# Reading mutations in a nanobody against RodA

The target is annotated as rod shape-determining protein RodA from Neisseriaceae, possibly a single domain: MLIEENKTDETLSLTAYRAGAIEAGGKTYTAPIIWRNGKIEAMNVQTPSELTAADLFQTTSESDSLPEVIIIGTGEKQKFLHPKIAAELAAQGIGLECMNTASACRTLVLLQGEGRSVWAWLWV

The starting nanobody: EVQLLESGGGLVQPGGSLRLSCAASGFSISFYLMSWVRQAPGKGPEWVSGITLLLGNAYYADSVKGRFTISRDNSKNTLYLQMNSLRAEDTAVYYCARRDPGSKTPGFHYRGQGTLVTVSS

The target site includes a helix bearing Ala86, Ala87, Ala90, Ala91 and Gln92, a turn at Gly93 and Ile94, and a strand from Gly95 to Met99. Nearby lie the Leu66 to Glu68 loop, helical Thr107 and Leu111, and Arg116. Numbering runs sequentially along each chain, without an antibody scheme.

All structures and binding outcomes here are computed, not measured. Each mutant is built on and compared with the best design so far, and its mutations carry forward only where stated.

## Arg99Tyr

Arg99Tyr in CDR3 is predicted to bind worse. The arginine rests against target Leu66 and Gly93, while the mutant cannot be placed reliably. A rigid ring may fit this spot less well than a flexible chain.

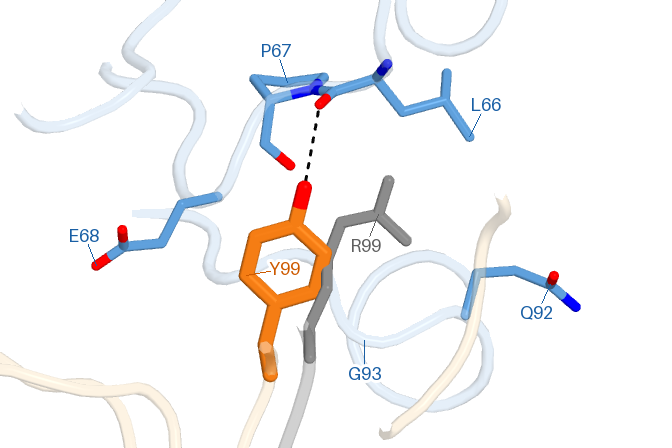
Arg99Tyr, with the old side chain gray, the new one orange, and target residues including Leu66 and Gly93 blue. The close-ups each come from a single predicted structure, whose polar contacts are dashed; the text goes by what most predictions agree on, which may be fewer bonds.

## Leu33Gly/Phe108Leu

Predicted affinity falls sharply with Leu33Gly/Phe108Leu. Leu33 in CDR1 covers target Ala90, Gly93 and Ile94, and Phe108 in CDR3 meets target Ala91 and Gly93. The mutant's binding mode is uncertain. Both mutations remove nonpolar surface from the same patch, so either or both could be responsible.

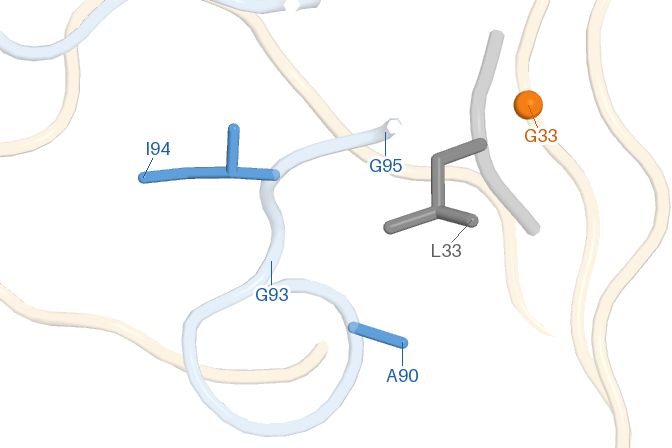
Leu33Gly beside target Ala90, Gly93, Ile94 and Gly95.

## Ser35Lys/Phe108Gly

Ser35Lys/Phe108Gly is predicted to weaken binding. Ser35 in CDR1, which only grazes target Ala90, becomes long and charged, while the ring against target Ala91 and Gly93 disappears. No dependable complex emerges, and the two effects cannot be separated.

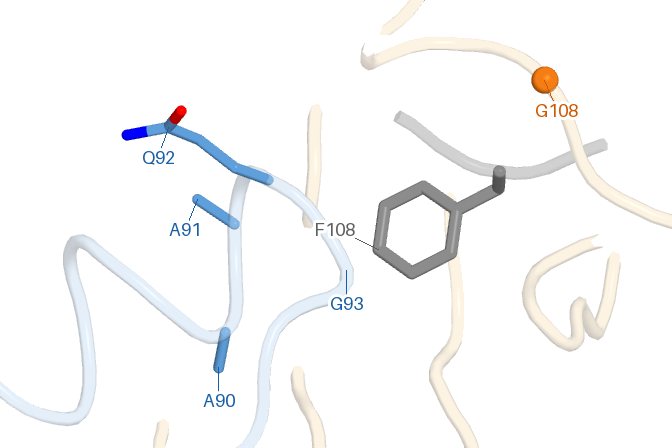
Phe108Gly laid onto the earlier design's pose, near target Ala90 to Gly93.

## Ser35Trp/Gly102Tyr

Ser35Trp/Gly102Tyr is a predicted loss. Binder Ser35 and Gly102 (CDR3) lightly brush target Ala90 and Ser65, respectively. With aromatics at both positions the model finds no convincing placement, so light contact need not mean there is room to fill.

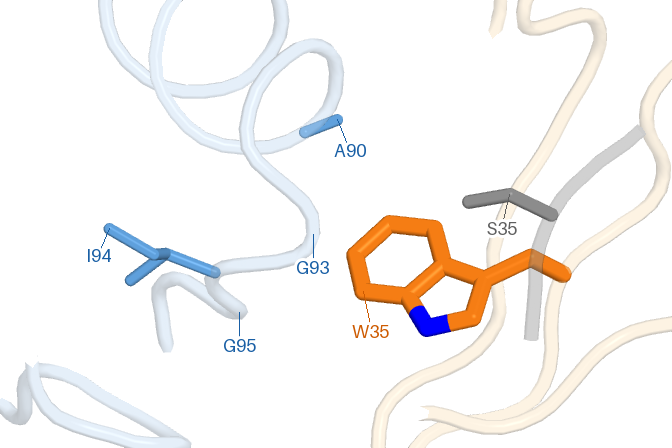
Ser35Trp near target Ala90, Gly93, Ile94 and Gly95.

## Gly107Leu

Gly107Leu in CDR3 is predicted to be tolerated, with binding about unchanged, and is not kept. The glycine's backbone hydrogen bond to target Gln92 goes, and the leucine finds no lasting partner.

Elsewhere, binder Tyr32 gains contact with target Arg116, and binder Leu53 gains packing and a backbone hydrogen bond with target Glu97. These may offset the losses, which also include the bond from binder Thr52 to that glutamate and the contact of binder Phe108 with target Ala91.

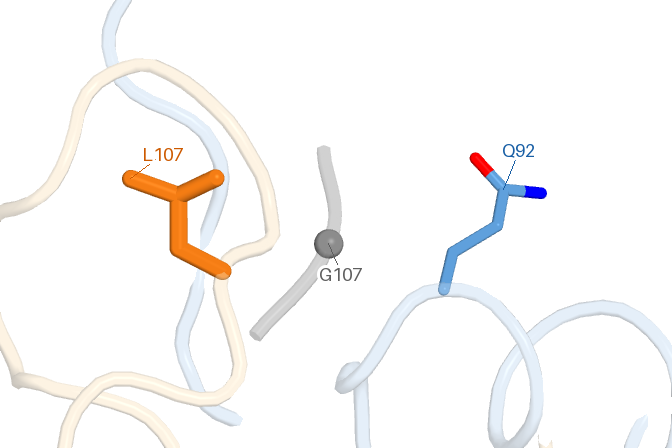
Gly107Leu beside target Gln92.

## Leu54Asn

Leu54Asn in CDR2 is predicted to be damaging. The leucine lies against target Leu111, whereas the asparagine mutant has no well-defined pose. The side chains are similar in size, which suggests that polarity is the problem.

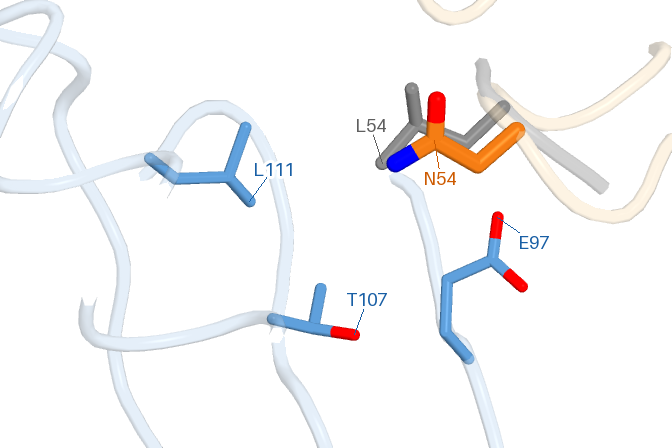
Leu54Asn with target Glu97, Thr107 and Leu111.

## Arg99Phe/Lys104His

With Arg99Phe/Lys104His, predicted affinity falls. In CDR3, Arg99 contacts target Leu66 and Gly93, and Lys104 contacts target Ser63; the replacements cannot be located with confidence. The result echoes Arg99Tyr, although the histidine may also contribute.

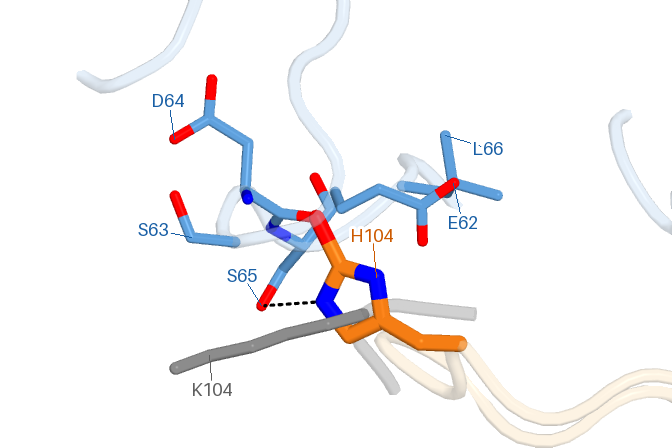
Lys104His alongside target Glu62 to Leu66.

## Leu33Trp

Leu33Trp is predicted to bind worse. The leucine's fit against target Ala90, Gly93 and Ile94 gives way to an unresolved arrangement. Tryptophan is also hydrophobic, so its bulk or shape is the likely difficulty this close to the target backbone.

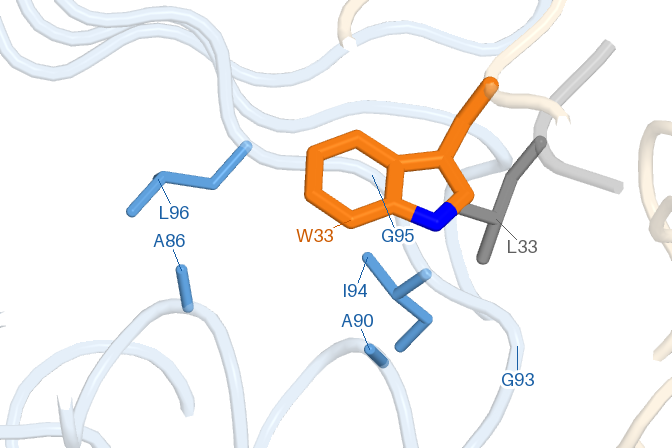
Leu33Trp among target residues including Ala90, Gly93 and Ile94.

## Ser35Pro

Ser35Pro gives a predicted loss. The serine's marginal contact with target Ala90 hardly explains it, and the mutant offers no trustworthy pose. Proline removes a backbone NH and restricts backbone angles, so it may disturb the nanobody's own structure.

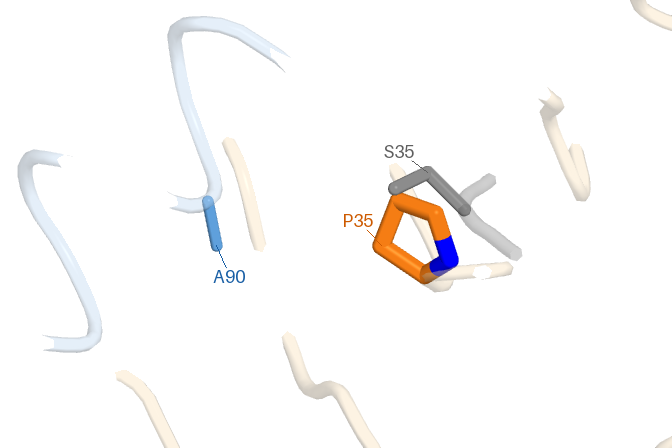
Ser35Pro near target Ala90.

## Leu54Ile/Arg99Met

Leu54Ile/Arg99Met is predicted to bind better, and both mutations carry forward. Binder residue 54 trades contact with target Leu111 for packing against Glu97 and Thr107, plus a backbone hydrogen bond to Glu97. Binder Met99 keeps the contact with target Gly93, though not Leu66 in this model.

Binder Leu53 also gains packing and a backbone hydrogen bond with target Glu97, and binder Tyr59 reaches target Pro83. CDR2 may sit better around the glutamate, and an uncharged, flexible methionine may suit the turn, but neither mutation is tested alone.

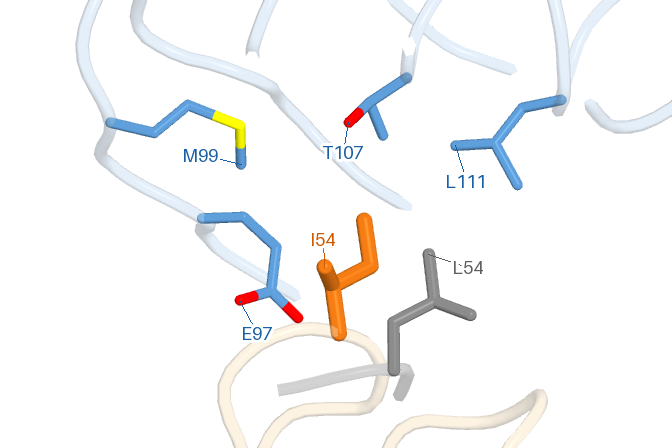
Leu54Ile with target Glu97, Met99, Thr107 and Leu111.

## Lys104Arg/Pro106Leu

Lys104Arg/Pro106Leu in CDR3 is predicted to weaken binding. Where the lysine skims target Asp64 to Leu66, the arginine packs against Leu66 and hydrogen-bonds to Gln92. The new leucine, however, loses the proline's contacts with those same two residues, and binder Gly107 loses its backbone bond to target Gln92.

Binder Ile54 picks up target Leu111, while binder Leu33 and Leu53 lose packing with target Gly95 and Glu97, respectively. Proline may help shape the loop, but the pair leaves the cause open.

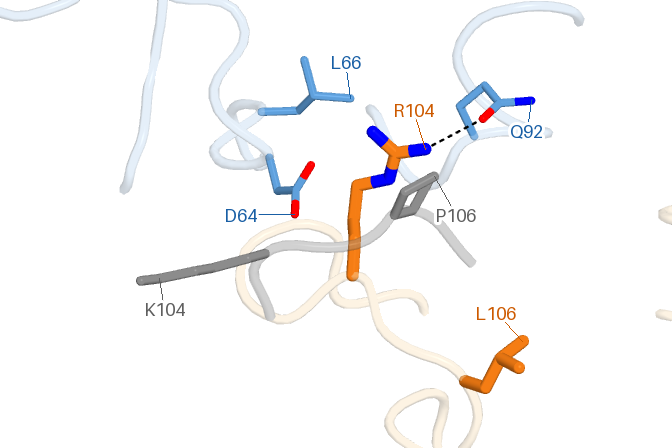
Lys104Arg/Pro106Leu near target Asp64, Leu66 and Gln92, with the old binder laid onto the new pose.

## Leu33Asp

Leu33Asp brings a large predicted loss. In the best design so far, the leucine spans target Ala90 and Gly93 to Gly95; with aspartate, no reliable complex forms in the model. Burying a carboxylate against this uncharged patch probably costs hydration with little in return.

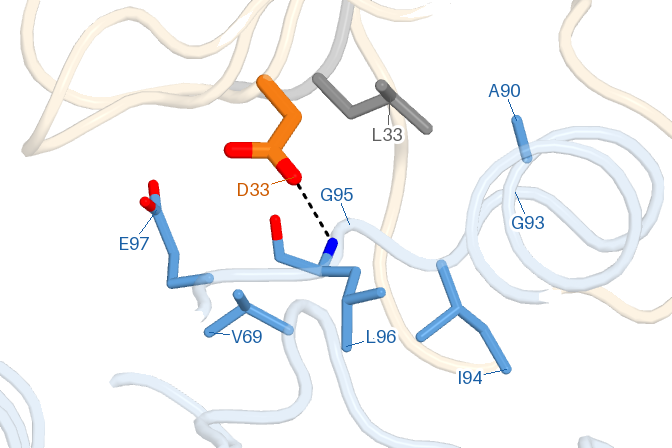
Leu33Asp facing target residues including Ala90 and Gly93 to Glu97.

## Leu53Ala

Predicted affinity rises with Leu53Ala in CDR2, and it is kept. Alanine retains the backbone hydrogen bond to target Glu97 but gives up packing against Val69 and Glu97. Binder Thr52 also loses its bond to the glutamate. These losses do not explain the gain, though a smaller side chain might let the loop settle with less strain.

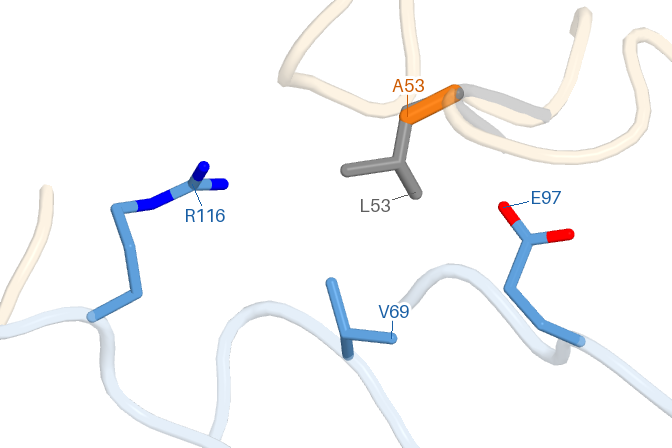
Leu53Ala with target Val69, Glu97 and Arg116.

## Leu55His

Leu55His in CDR2 leaves predicted affinity about the same and is not adopted. Histidine keeps the backbone hydrogen bond to target Glu97, adds a side-chain bond to it, and touches target Met99. Meanwhile, the binder's own Met99 loses a contact it now makes with target Leu66, and binder Lys104 loses a bond to the backbone of target Ser63. The changes may cancel.

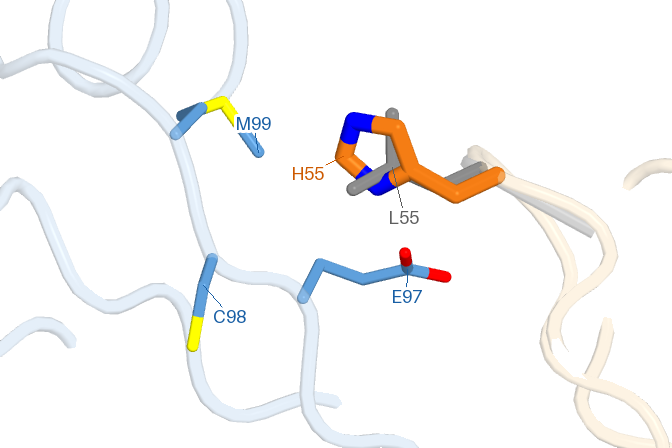
Leu55His beside target Glu97, Cys98 and Met99.

## Tyr32Phe/Ser103Gly

Tyr32Phe/Ser103Gly is predicted to be damaging. Tyr32 in CDR1 leans on target Arg116, which phenylalanine scarcely reaches. In CDR3, glycine preserves the serine's backbone bond to target Leu66. Reduced contact with the arginine or a floppier loop could each account for the result.

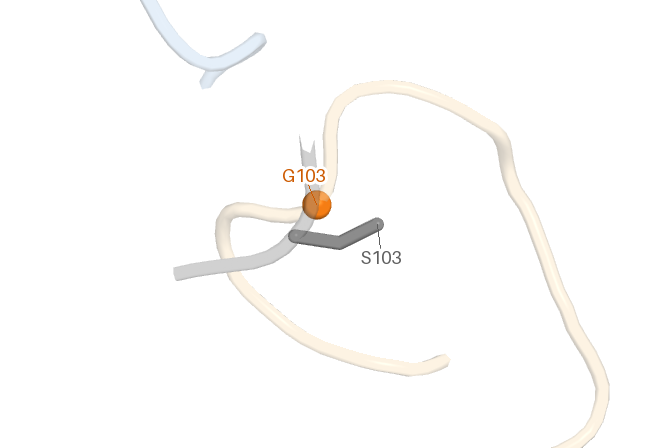
Ser103Gly, with no target residue close enough to be drawn.

## Ile54Thr

Ile54Thr is predicted to bind far worse. Threonine retains both the backbone hydrogen bond and the packing with target Glu97. Binder Thr52 regains its bond to that residue and binder Leu55 meets target Met99, while binder Lys104 loses its bond to target Ser63.

The contacts do not explain so large a drop. Together with Leu54Asn, though, it suggests that this position needs a nonpolar side chain.

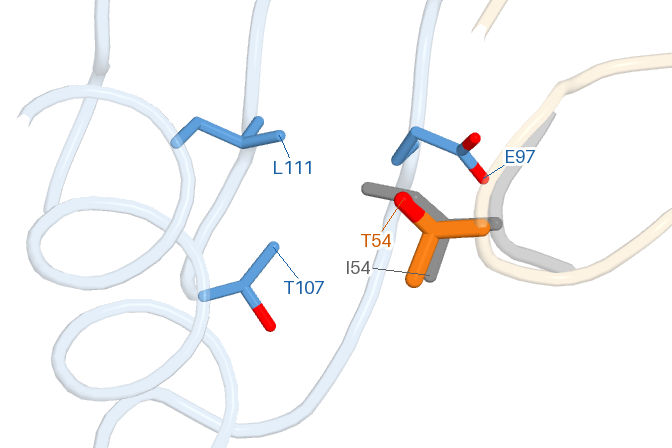
Ile54Thr with target Glu97, Thr107 and Leu111.

## Phe31Gln

Phe31Gln in CDR1 is predicted to strengthen binding and is retained. Either residue hydrogen-bonds to target Arg116 through its backbone, but the pose shifts. Binder Pro101 gains packing with target Leu66 and Ile94. Binder Met99 and Ser103 lose their contacts with target Leu66, and binder Gly102 loses its bond to target Ser65. The benefit may come from this reseating, since glutamine adds no contact itself.

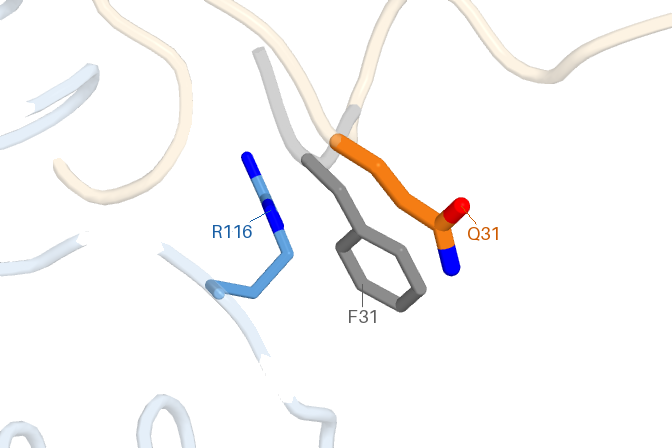
Phe31Gln beside target Arg116.

## Thr52Trp/Pro101Asp

Predicted affinity falls steeply with Thr52Trp/Pro101Asp. Thr52 in CDR2 only brushes target Leu96 and Glu97, whereas Pro101 in CDR3 nestles among target Leu66, Pro67, Glu68, Gly93 and Ile94. The mutant's placement is unclear. Tryptophan may crowd the strand, and aspartate may lose packing and repel target Glu68, but their shares are unknown.

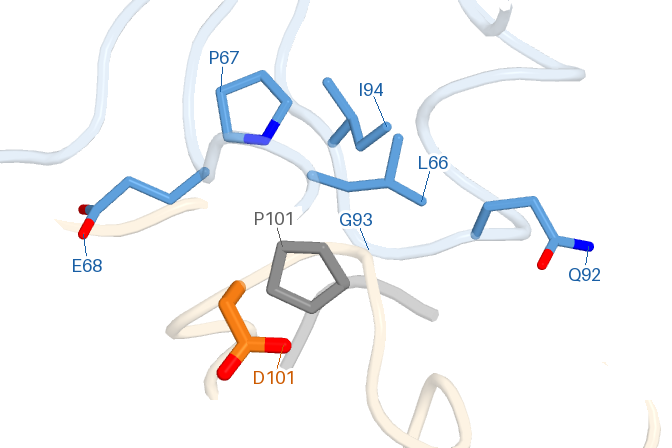
Pro101Asp laid onto the earlier design's pose, near target Leu66 to Glu68 and Gln92 to Ile94.

## What this target wants from a binder

The best design overall carries Phe31Gln/Leu53Ala/Leu54Ile/Arg99Met. It is predicted to bind far better than the start, with a confidently modelled interface.

Its sequence: EVQLLESGGGLVQPGGSLRLSCAASGFSISQYLMSWVRQAPGKGPEWVSGITAILGNAYYADSVKGRFTISRDNSKNTLYLQMNSLRAEDTAVYYCARMDPGSKTPGFHYRGQGTLVTVSS

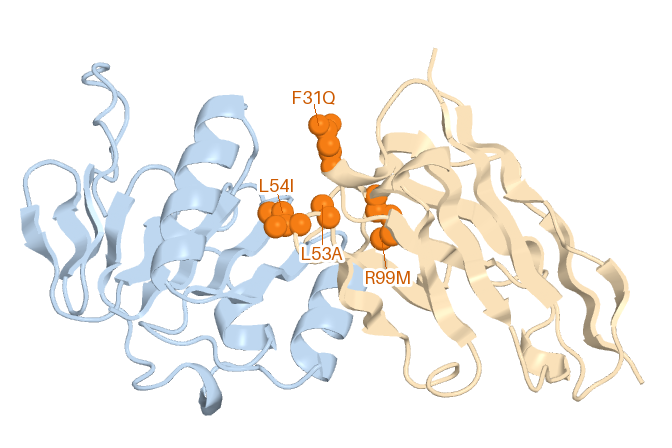
The final complex, with the target pale blue, the binder pale orange, and side chains that differ from the start as orange spheres.

The predictions favor nonpolar cover over the target's alanine-rich helix and the following turn. Binder Leu33 is central, and leucine fares better there than tryptophan or aspartate. Framework Trp47 and CDR2 Tyr59 cover the helix too, though neither is varied.

At target Glu97, the favored arrangement uses backbone hydrogen bonds from binder residues 53 to 55, with a small side chain at 53, a hydrophobic one at 54, and leucine or histidine at 55. Target Arg116 is met by the backbone of binder Gln31 and by binder Tyr32.

In CDR3, the preferred design places Met99 on target Gly93, Pro101 between the target's Leu66 loop and the turn, and Pro106 on target Gln92. The evidence for these three comes partly or wholly from paired mutations.

The predictions argue against polar residues at binder position 54, aromatics at 99, and proline at 35. With less certainty, they also disfavor bulk at 35 or 52 and shrinking Leu33 or Phe108. Extra contacts alone are a poor guide: Leu55His adds some for no predicted gain, while Leu53Ala sheds some and is predicted to bind better.